Target, holo-[acyl-carrier-protein] synthase from a Chloroflexota bacterium: MLRDPSYQHELPALGVDIVRVERIAGVLQRHPTRFEARVLTDAERSYVRARPENMAGRWAAKEAVSKVLGLGVRGIGWREIEIERLSTGQPMVRLHGNAALRAVQLGIAAIAVSITHEREYAVAVAFGQRTAIEA

Starting nanobody, numbered sequentially: QVQLVESGGGLVQAGGSLRLSCAASGYTISTYNLGWYRQAPGKERELVAGISDTERYTYYADSVKGRFTISRDNAKNTVYLQMNSLKPEDTAVYYCAAIKFSYRLKYYWGQGTQVTVSS

Predicted complex (target, then binder):
């Protein structure tokens, strides 16, 4: 049974999330601009372009990263977890505000994310690398 | 490159107060999260207080909650740590840090300032 915060610092932090694309499509249909504006940065919206599968992927990724940070949705704005798309198409995690502060608090030095989706589901996995504070 | 210089450390009696300052040069701190860390002899450096790049969020270690206050003045490119009700256990070298998370955490450290709290 793991109840000691110091034990958590010894293990990699992992987060995973799966979301039904249909659920996201429904929310986008009811709230076509408000949902995106609440969840996505401007850069992320240029990639997603209200496509449900892309939005589902971003949602799953932000949820997975939030689990790495140990906060779930509480206390972190979804735009504080930005999934940047590199020129190669590879996702990269950028943290702002409270999300970044939480990563510092937990000693999480880097976060990798992988995202996949198809017609029915989007899945994302996030891996948080812990390290000692560098000089 | 960011350069950080702490000041305000010194010797103080238990129960007293100190205000640490950390002035940045080379870049503006407005896009950085900022933190104060401390390291006592024989111990690991620990995060004492943090403040987000938006100023909206702060963090305090349990050992300092209610006694220490972090703040930032982006116009002066400076972060502060107000330390009240100091205890001998607060004796350490205090470091400020500018922090950004883009793919990974990047830290820019100051040189540190000694705080000594006598009983």
């Amino acid at each position: 049974m793991l109840r000691d915060p110091s034990y958590q610092h010894e293990l990699p932090a992992l987060g995973v999330d799966i979301v039904r694309v249909e659920r996201i499509a429904g929310v986008l249909q009811r709230h076509p601009t408000r949902f995106e504006a609440r969840v996505l940065t401007d850069a992320e919206r240029s990639y997603v372009r209200a496509r449900p599968e892309n939005m589902a992927g971003r949602w799953a990724a932000k949820e997975a990263v939030s689990k790495v940070l140990g906060l779930g949705v509480r206390g972190i704005g979804w735009r504080e977890i930005e999934i940047e798309r590199l020129s190669t198409g590879q996702p990269m995690v950028r943290l702002h505000g409270n999300a970044a502060l939480r990563a510092v608090q937990l000693g999480i030095a880097a976060i990798a994310v992988s995202i996949t989706h198809e017609r029915e589901y989007a899945v994302a996995v996030a891996f948080g690398q812990r390290t000692a504070i560098e000089a | 490159q960011v350069q950080l210089v702490e000041s305000g450390g010194g010797l103080v009696q238990a129960g007293g107060s100190l205000r640490l300052s950390c002035a940045a040069s080379g870049y503006t701190i407005s896009t950085y999260n900022l933190g104060w860390y401390r390291q006592a002899p024989g111990k690991e450096r620990e995060l004492v207080a943090g403040i987000s790049d938006t100023e909206r969020y702060t963090y305090y270690a349990d050992s300092v909650k209610g006694r220490f206050t972090i703040s930032r003045d982006n116009a002066k490119n400076t972060v502060y740590l107000q330390m009240n009700s100091l205890k001998p256990e607060d004796t350490a070298v205090y470091y400020c840090a500018a922090i950004k998370f883009s793919y990974r955490l990047k830290y820019y450290w100051g040189q540190g300032t000694q705080v000594t709290v006598s009983s």

All structures and binding effects here are computed predictions, and none has been tested by experiment.

## Mutant 1

Replacing Tyr103 with Phe and Leu105 with Ile in the binder's CDR3 was predicted to be neutral. Both kept their backbone hydrogen bonds, 103 to target Val93 and Ile111 and 105 to target Ala109. Phe added packing on target Ile111 and Ala112 without evident benefit, and the starting design remained the running best.

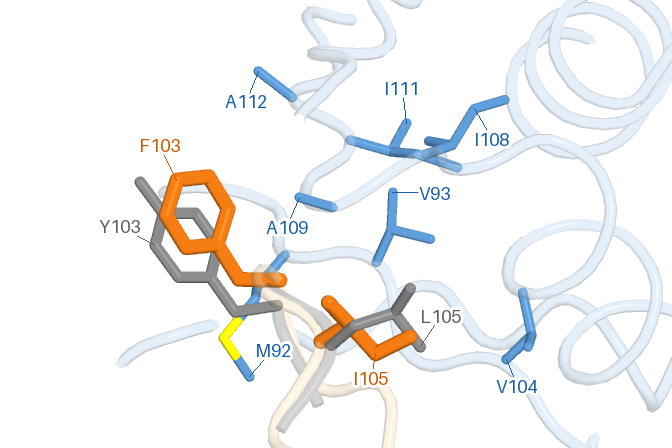
Tyr103 to Phe and Leu105 to Ile near target Val93, Ala109 and Ile111, with old side chains gray, new ones orange and target residues blue. Here and below, any dashes link polar atoms that lie close in one sampled model; the description keeps to bonds found in a majority of the models.

## Mutant 2

Changing Tyr103 to Gly improved predicted binding, and this became the running best. Packing on target Met92 disappeared, as did that of framework Trp109 on target Ala135, but the backbone bonds to target Val93 and Ile111 survived. Removing the ring may have let the main chain settle more easily against these strands.

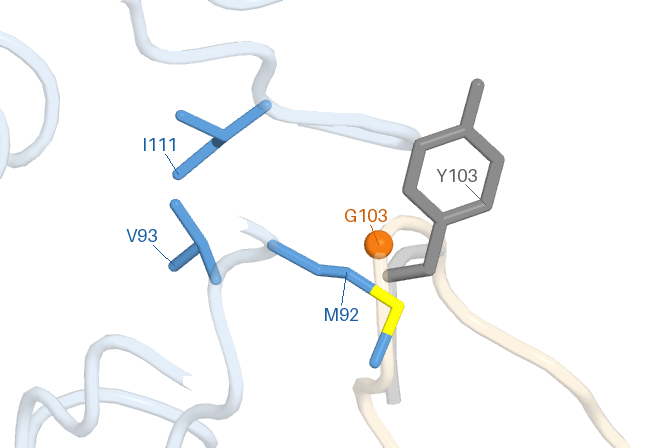
Tyr103 to Gly near target Met92, Val93 and Ile111.

## Mutant 3

Phe101 to Leu, in CDR3, was predicted to be strongly deleterious and was dropped. Phe had packed against target Leu95, Ala103, Ala110 and Ile111 and formed a backbone bond with Leu95. The mutant could not be placed reliably, suggesting that this hydrophobic site needed the larger, flat ring.

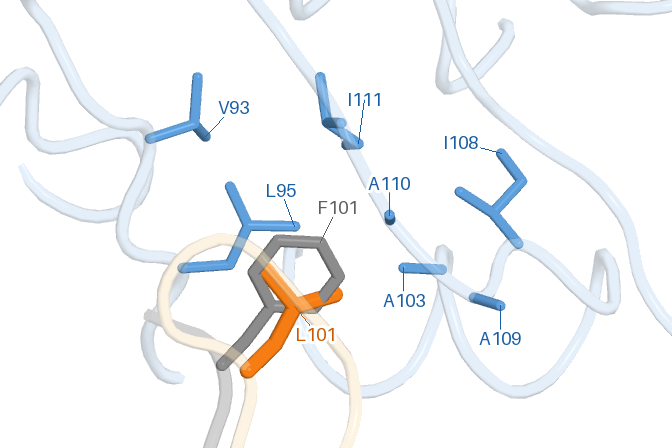
Phe101 to Leu near target Leu95, Ala103 and Ile111.

## Mutant 4

With Tyr57 to Gln in CDR2, predicted binding was essentially unchanged. Gln still packed on target Asn98 and added hydrogen bonds to it and to the target Gly75 backbone. These may only have offset the cost of shedding water, and Tyr was retained.

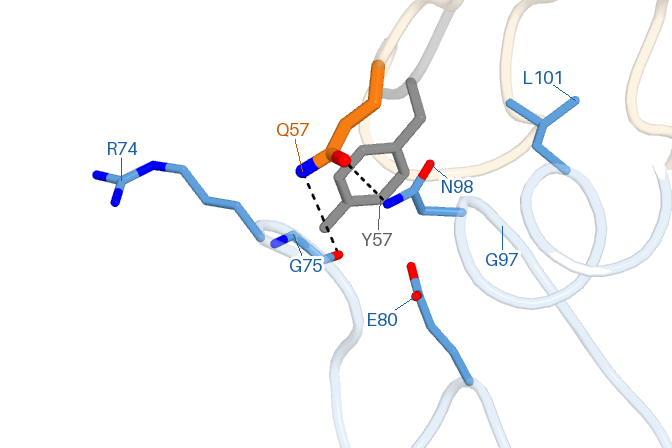
Tyr57 to Gln near target Gly75 and Asn98.

## Mutant 5

Ser102 to Gly with Gly103 to Tyr reduced predicted binding and was not kept. Position 102 made little contact either way. Tyr103 packed on target Met92 and hydrogen-bonded to Glu84, but its backbone bonds vanished. Binder Phe101 also lost its bond to target Leu95 and its packing on Ile111. Tyr103 had paired normally beside Ser102, so the flexible Gly102 may have contributed.

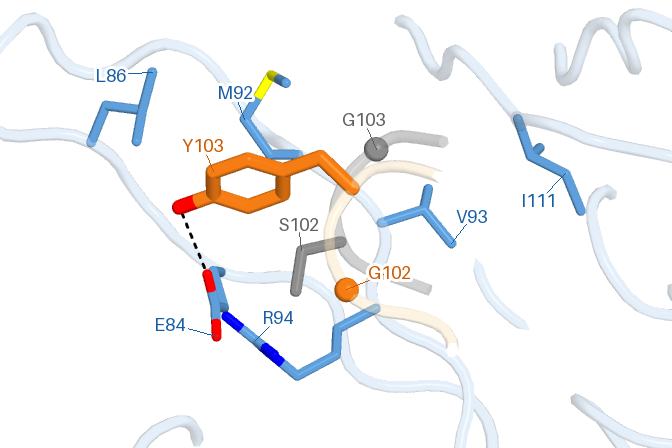
Ser102 to Gly and Gly103 to Tyr near target Glu84, Met92 and Val93.

## Mutant 6

The combination of Tyr57 to His and Ser102 to Trp was predicted to be beneficial and became the running best. His packed on target Asn98 as Tyr had. Trp lay against target Arg94, which Ser had only grazed in the previous running best. An aromatic face suits arginine, although either replacement could have supplied the gain.

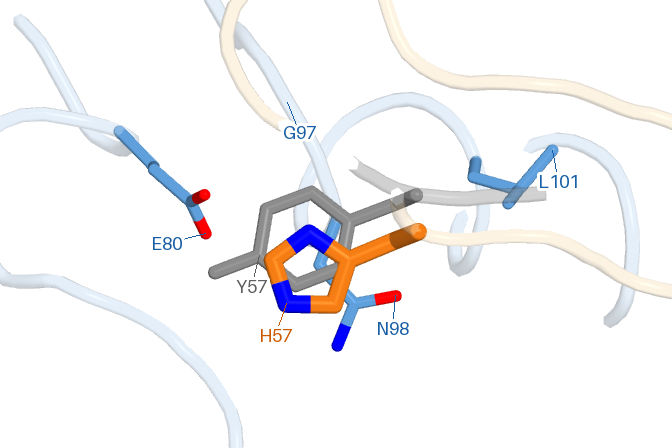
Tyr57 to His near target Gly97 and Asn98.

## Mutant 7

Asn33 to Ser in CDR1, together with Phe101 to Asn, sharply reduced predicted binding. No dependable complex emerged, and both were discarded. Asn33 had scarcely reached the target, so the likelier cause was putting a small polar group in Phe101's hydrophobic site.

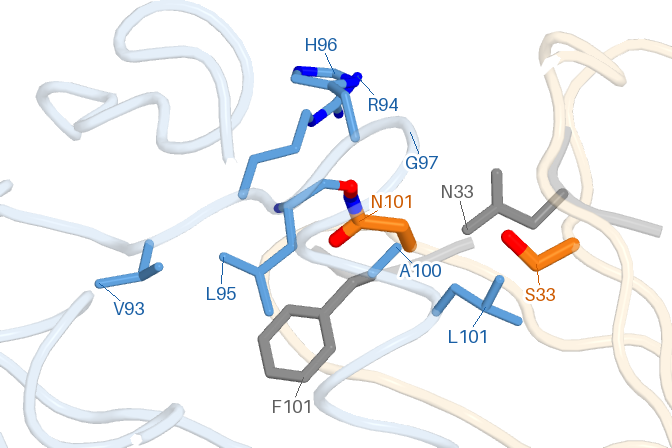
Asn33 to Ser and Phe101 to Asn near target Leu95, Gly97 and Ala100.

## Mutant 8

Asp53 to Tyr in CDR2 and Gly103 to Leu were predicted to be highly deleterious together, and neither was kept. Asp had hydrogen-bonded to the target Gly97 backbone, and Gly103 to target Val93 and Ile111. The mutant's placement was uncertain, and added bulk at either site could have been responsible.

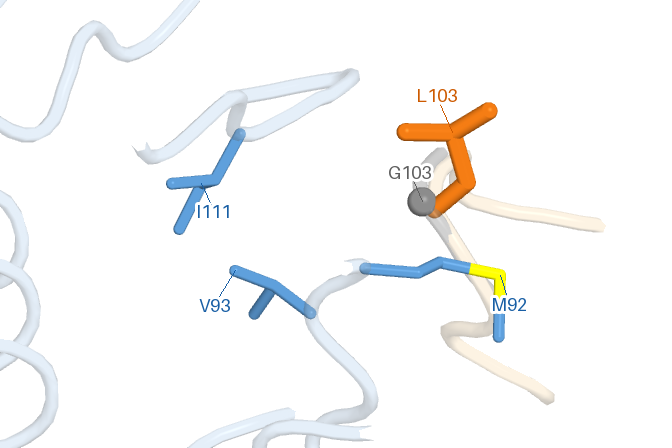
Gly103 to Leu near target Met92, Val93 and Ile111.

## Mutant 9

Predicted binding fell steeply with Phe101 to Gly and Leu105 to Arg, leaving the running best in place. No convincing binding mode was found. Gly removed the ring, while Arg introduced a charge where Leu had packed on target Val104 and Ala109. Both plausibly harmed the hydrophobic contact.

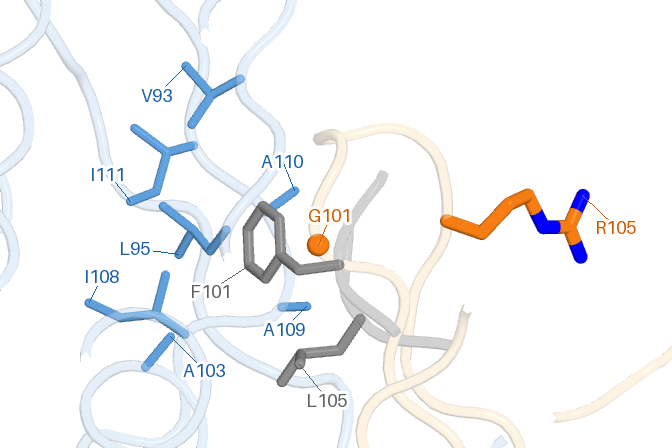
Phe101 to Gly and Leu105 to Arg near target Leu95, Ala109 and Ile111.

## Mutant 10

His57 to Ser plus Trp102 to Phe left predicted binding about the same and was not adopted. Ser still reached target Asn98. Phe kept the packing on target Arg94 and added Glu84 and Met92, while binder Ser52 gained contact with target Leu101. Both replaced positions appeared tolerant.

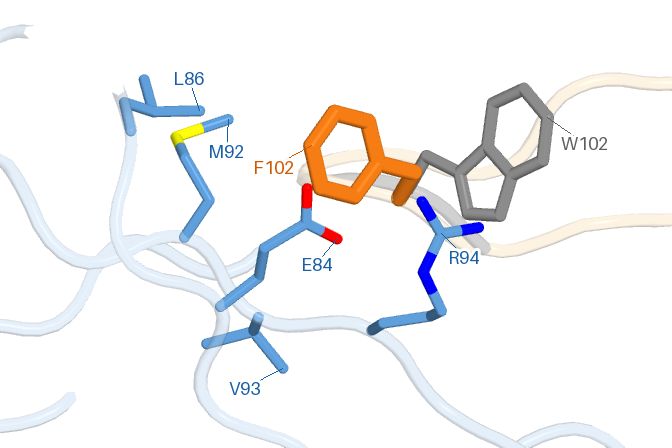
Trp102 to Phe near target Glu84, Met92 and Arg94.

## Mutant 11

Asp53 to Arg and Thr58 to Arg, both in CDR2, greatly reduced predicted binding and were set aside. Asp's bond to the target Gly97 backbone was lost, and neither Arg made a lasting contact. Thr58 had only brushed target Leu101, so losing Asp or adding positive charge seemed the likelier cause.

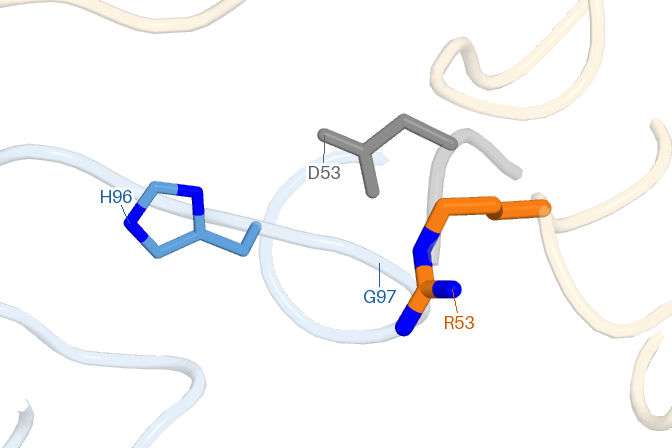
Asp53 to Arg near target His96 and Gly97.

## Mutant 12

Predicted binding was improved by Asn33 to Val with Tyr59 to Val in CDR2, giving a new running best. Val33 packed on target Ala100 and Leu101, which Asn had hardly reached. Val59 kept Tyr's contacts with target Leu101 and Gln105, and framework Leu47 gained packing on target Val104. Compact nonpolar groups seemed to suit this helix, though their separate effects were unresolved.

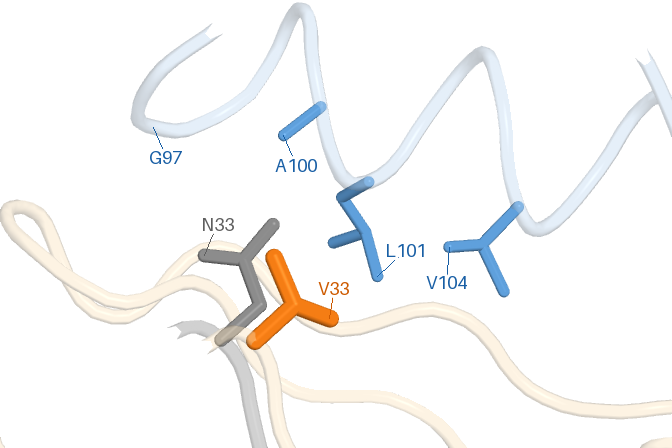
Asn33 to Val near target Ala100 and Leu101.

## Mutant 13

Ile51 to Ala in CDR2 was predicted to be neutral, and Ile stayed. Both residues made only marginal contact with target Leu101, so there was probably little to lose.

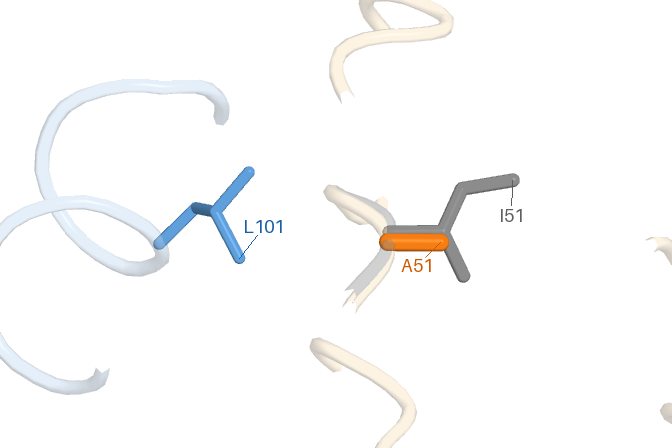
Ile51 to Ala near target Leu101.

## Mutant 14

Ser52 to Phe in CDR2, paired with Val59 to Asn, was predicted to be deleterious and was not carried forward. Phe kept Ser's packing on target Gly97 but not on Leu101. Asn retained Val's contacts and added a hydrogen bond to the target Leu101 backbone. However, binder Asp53 lost its bond to target Gly97, perhaps displaced by the neighboring ring.

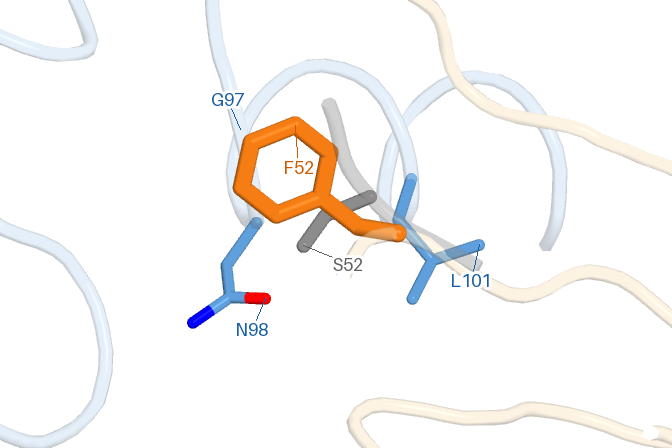
Ser52 to Phe near target Gly97 and Leu101.

## Mutant 15

For His57 to Tyr with Trp102 to Glu, predicted binding was effectively unchanged, as was the running best. Tyr packed on target Asn98 as His had. Glu packed on target Arg94 and formed a salt bridge with it, suggesting that charge pairing could substitute for an aromatic face.

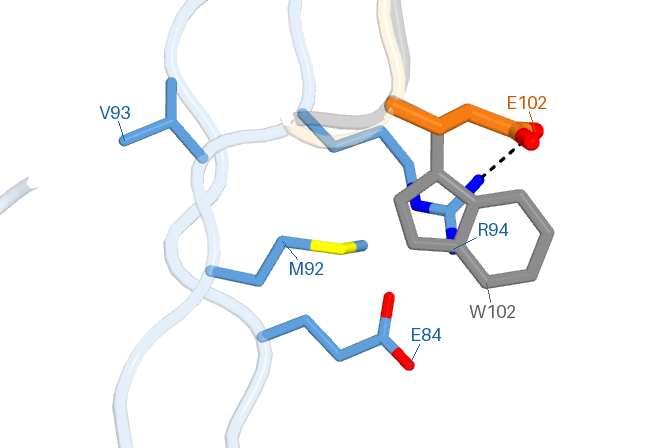
Trp102 to Glu near target Arg94.

## Mutant 16

Ser52 to Gly with Val59 to Pro lowered predicted binding and was discarded. Pro kept the contacts with target Leu101 and Gln105, but Gly lost most of Ser's. Although binder Val33 gained packing on target Gly97, binder Asp53 lost its bond there and approached the like-charged target Glu80. Either replacement might have reshaped CDR2.

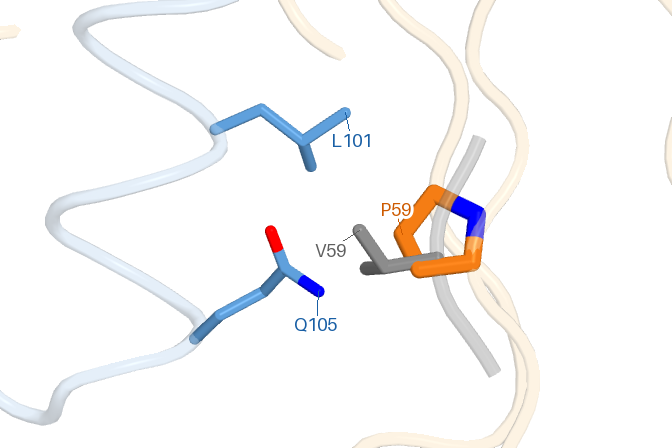
Val59 to Pro near target Leu101 and Gln105.

## Mutant 17

Phe101 to Tyr with Gly103 to Leu caused a large drop in predicted binding and was not kept. Tyr hydrogen-bonded to the target Ile111 backbone and gained packing on Arg94, but lost the backbone bond to Leu95 and packing on Ala103 and Ile111. Leu packed on target Met92 and lost both of Gly's backbone bonds. The hydroxyl, the added bulk or both probably pushed CDR3 off its pairing.

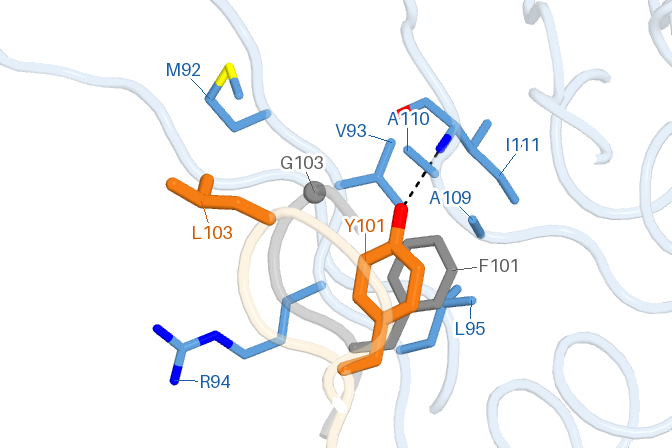
Phe101 to Tyr and Gly103 to Leu near target Val93, Leu95 and Ile111.

## What the predictions favor

Mutant 12 was the best overall, with a confidently modeled interface and predicted binding far better than at the start. It carried Asn33 to Val, Tyr57 to His, Tyr59 to Val, Ser102 to Trp and Tyr103 to Gly.

Final nanobody: QVQLVESGGGLVQAGGSLRLSCAASGYTISTYVLGWYRQAPGKERELVAGISDTERHTVYADSVKGRFTISRDNAKNTVYLQMNSLKPEDTAVYYCAAIKFWGRLKYYWGQGTQVTVSS

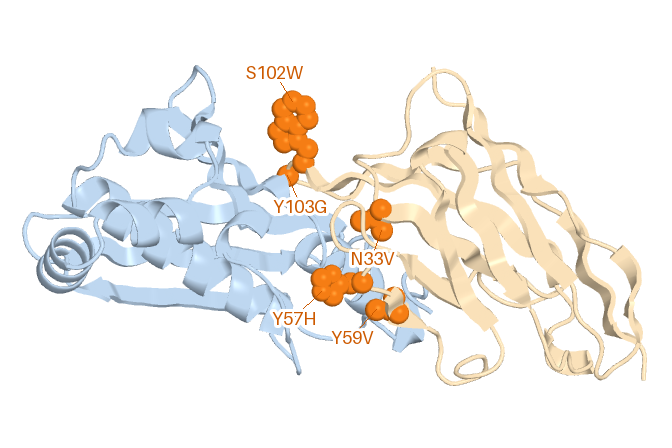
The final complex, with the target pale blue, the binder pale orange and side chains that differ from the start as orange spheres.

The predictions favored a CDR3 whose backbone at 101, 103 and 105 paired with target Leu95, Val93, Ile111 and Ala109. Phe101 appeared central, since every mutant lacking it fared far worse, though only Leu was tried alone. Position 103 favored Gly over Tyr, 105 accepted Leu or Ile, and 102 accommodated an aromatic or acidic partner for target Arg94.

Against the target helix bearing Ala100, Leu101 and Gln105, the favored design had compact hydrophobic residues at binder 33 and 59. It also kept Ser52 and Asp53, with Asp bonded to target Gly97. Binder positions 51 and 57 were permissive.

The changes to avoid were those that disturbed Phe101, the CDR3 backbone pairing or the Asp53 bond. New side-chain contacts did not make up for those losses in the models.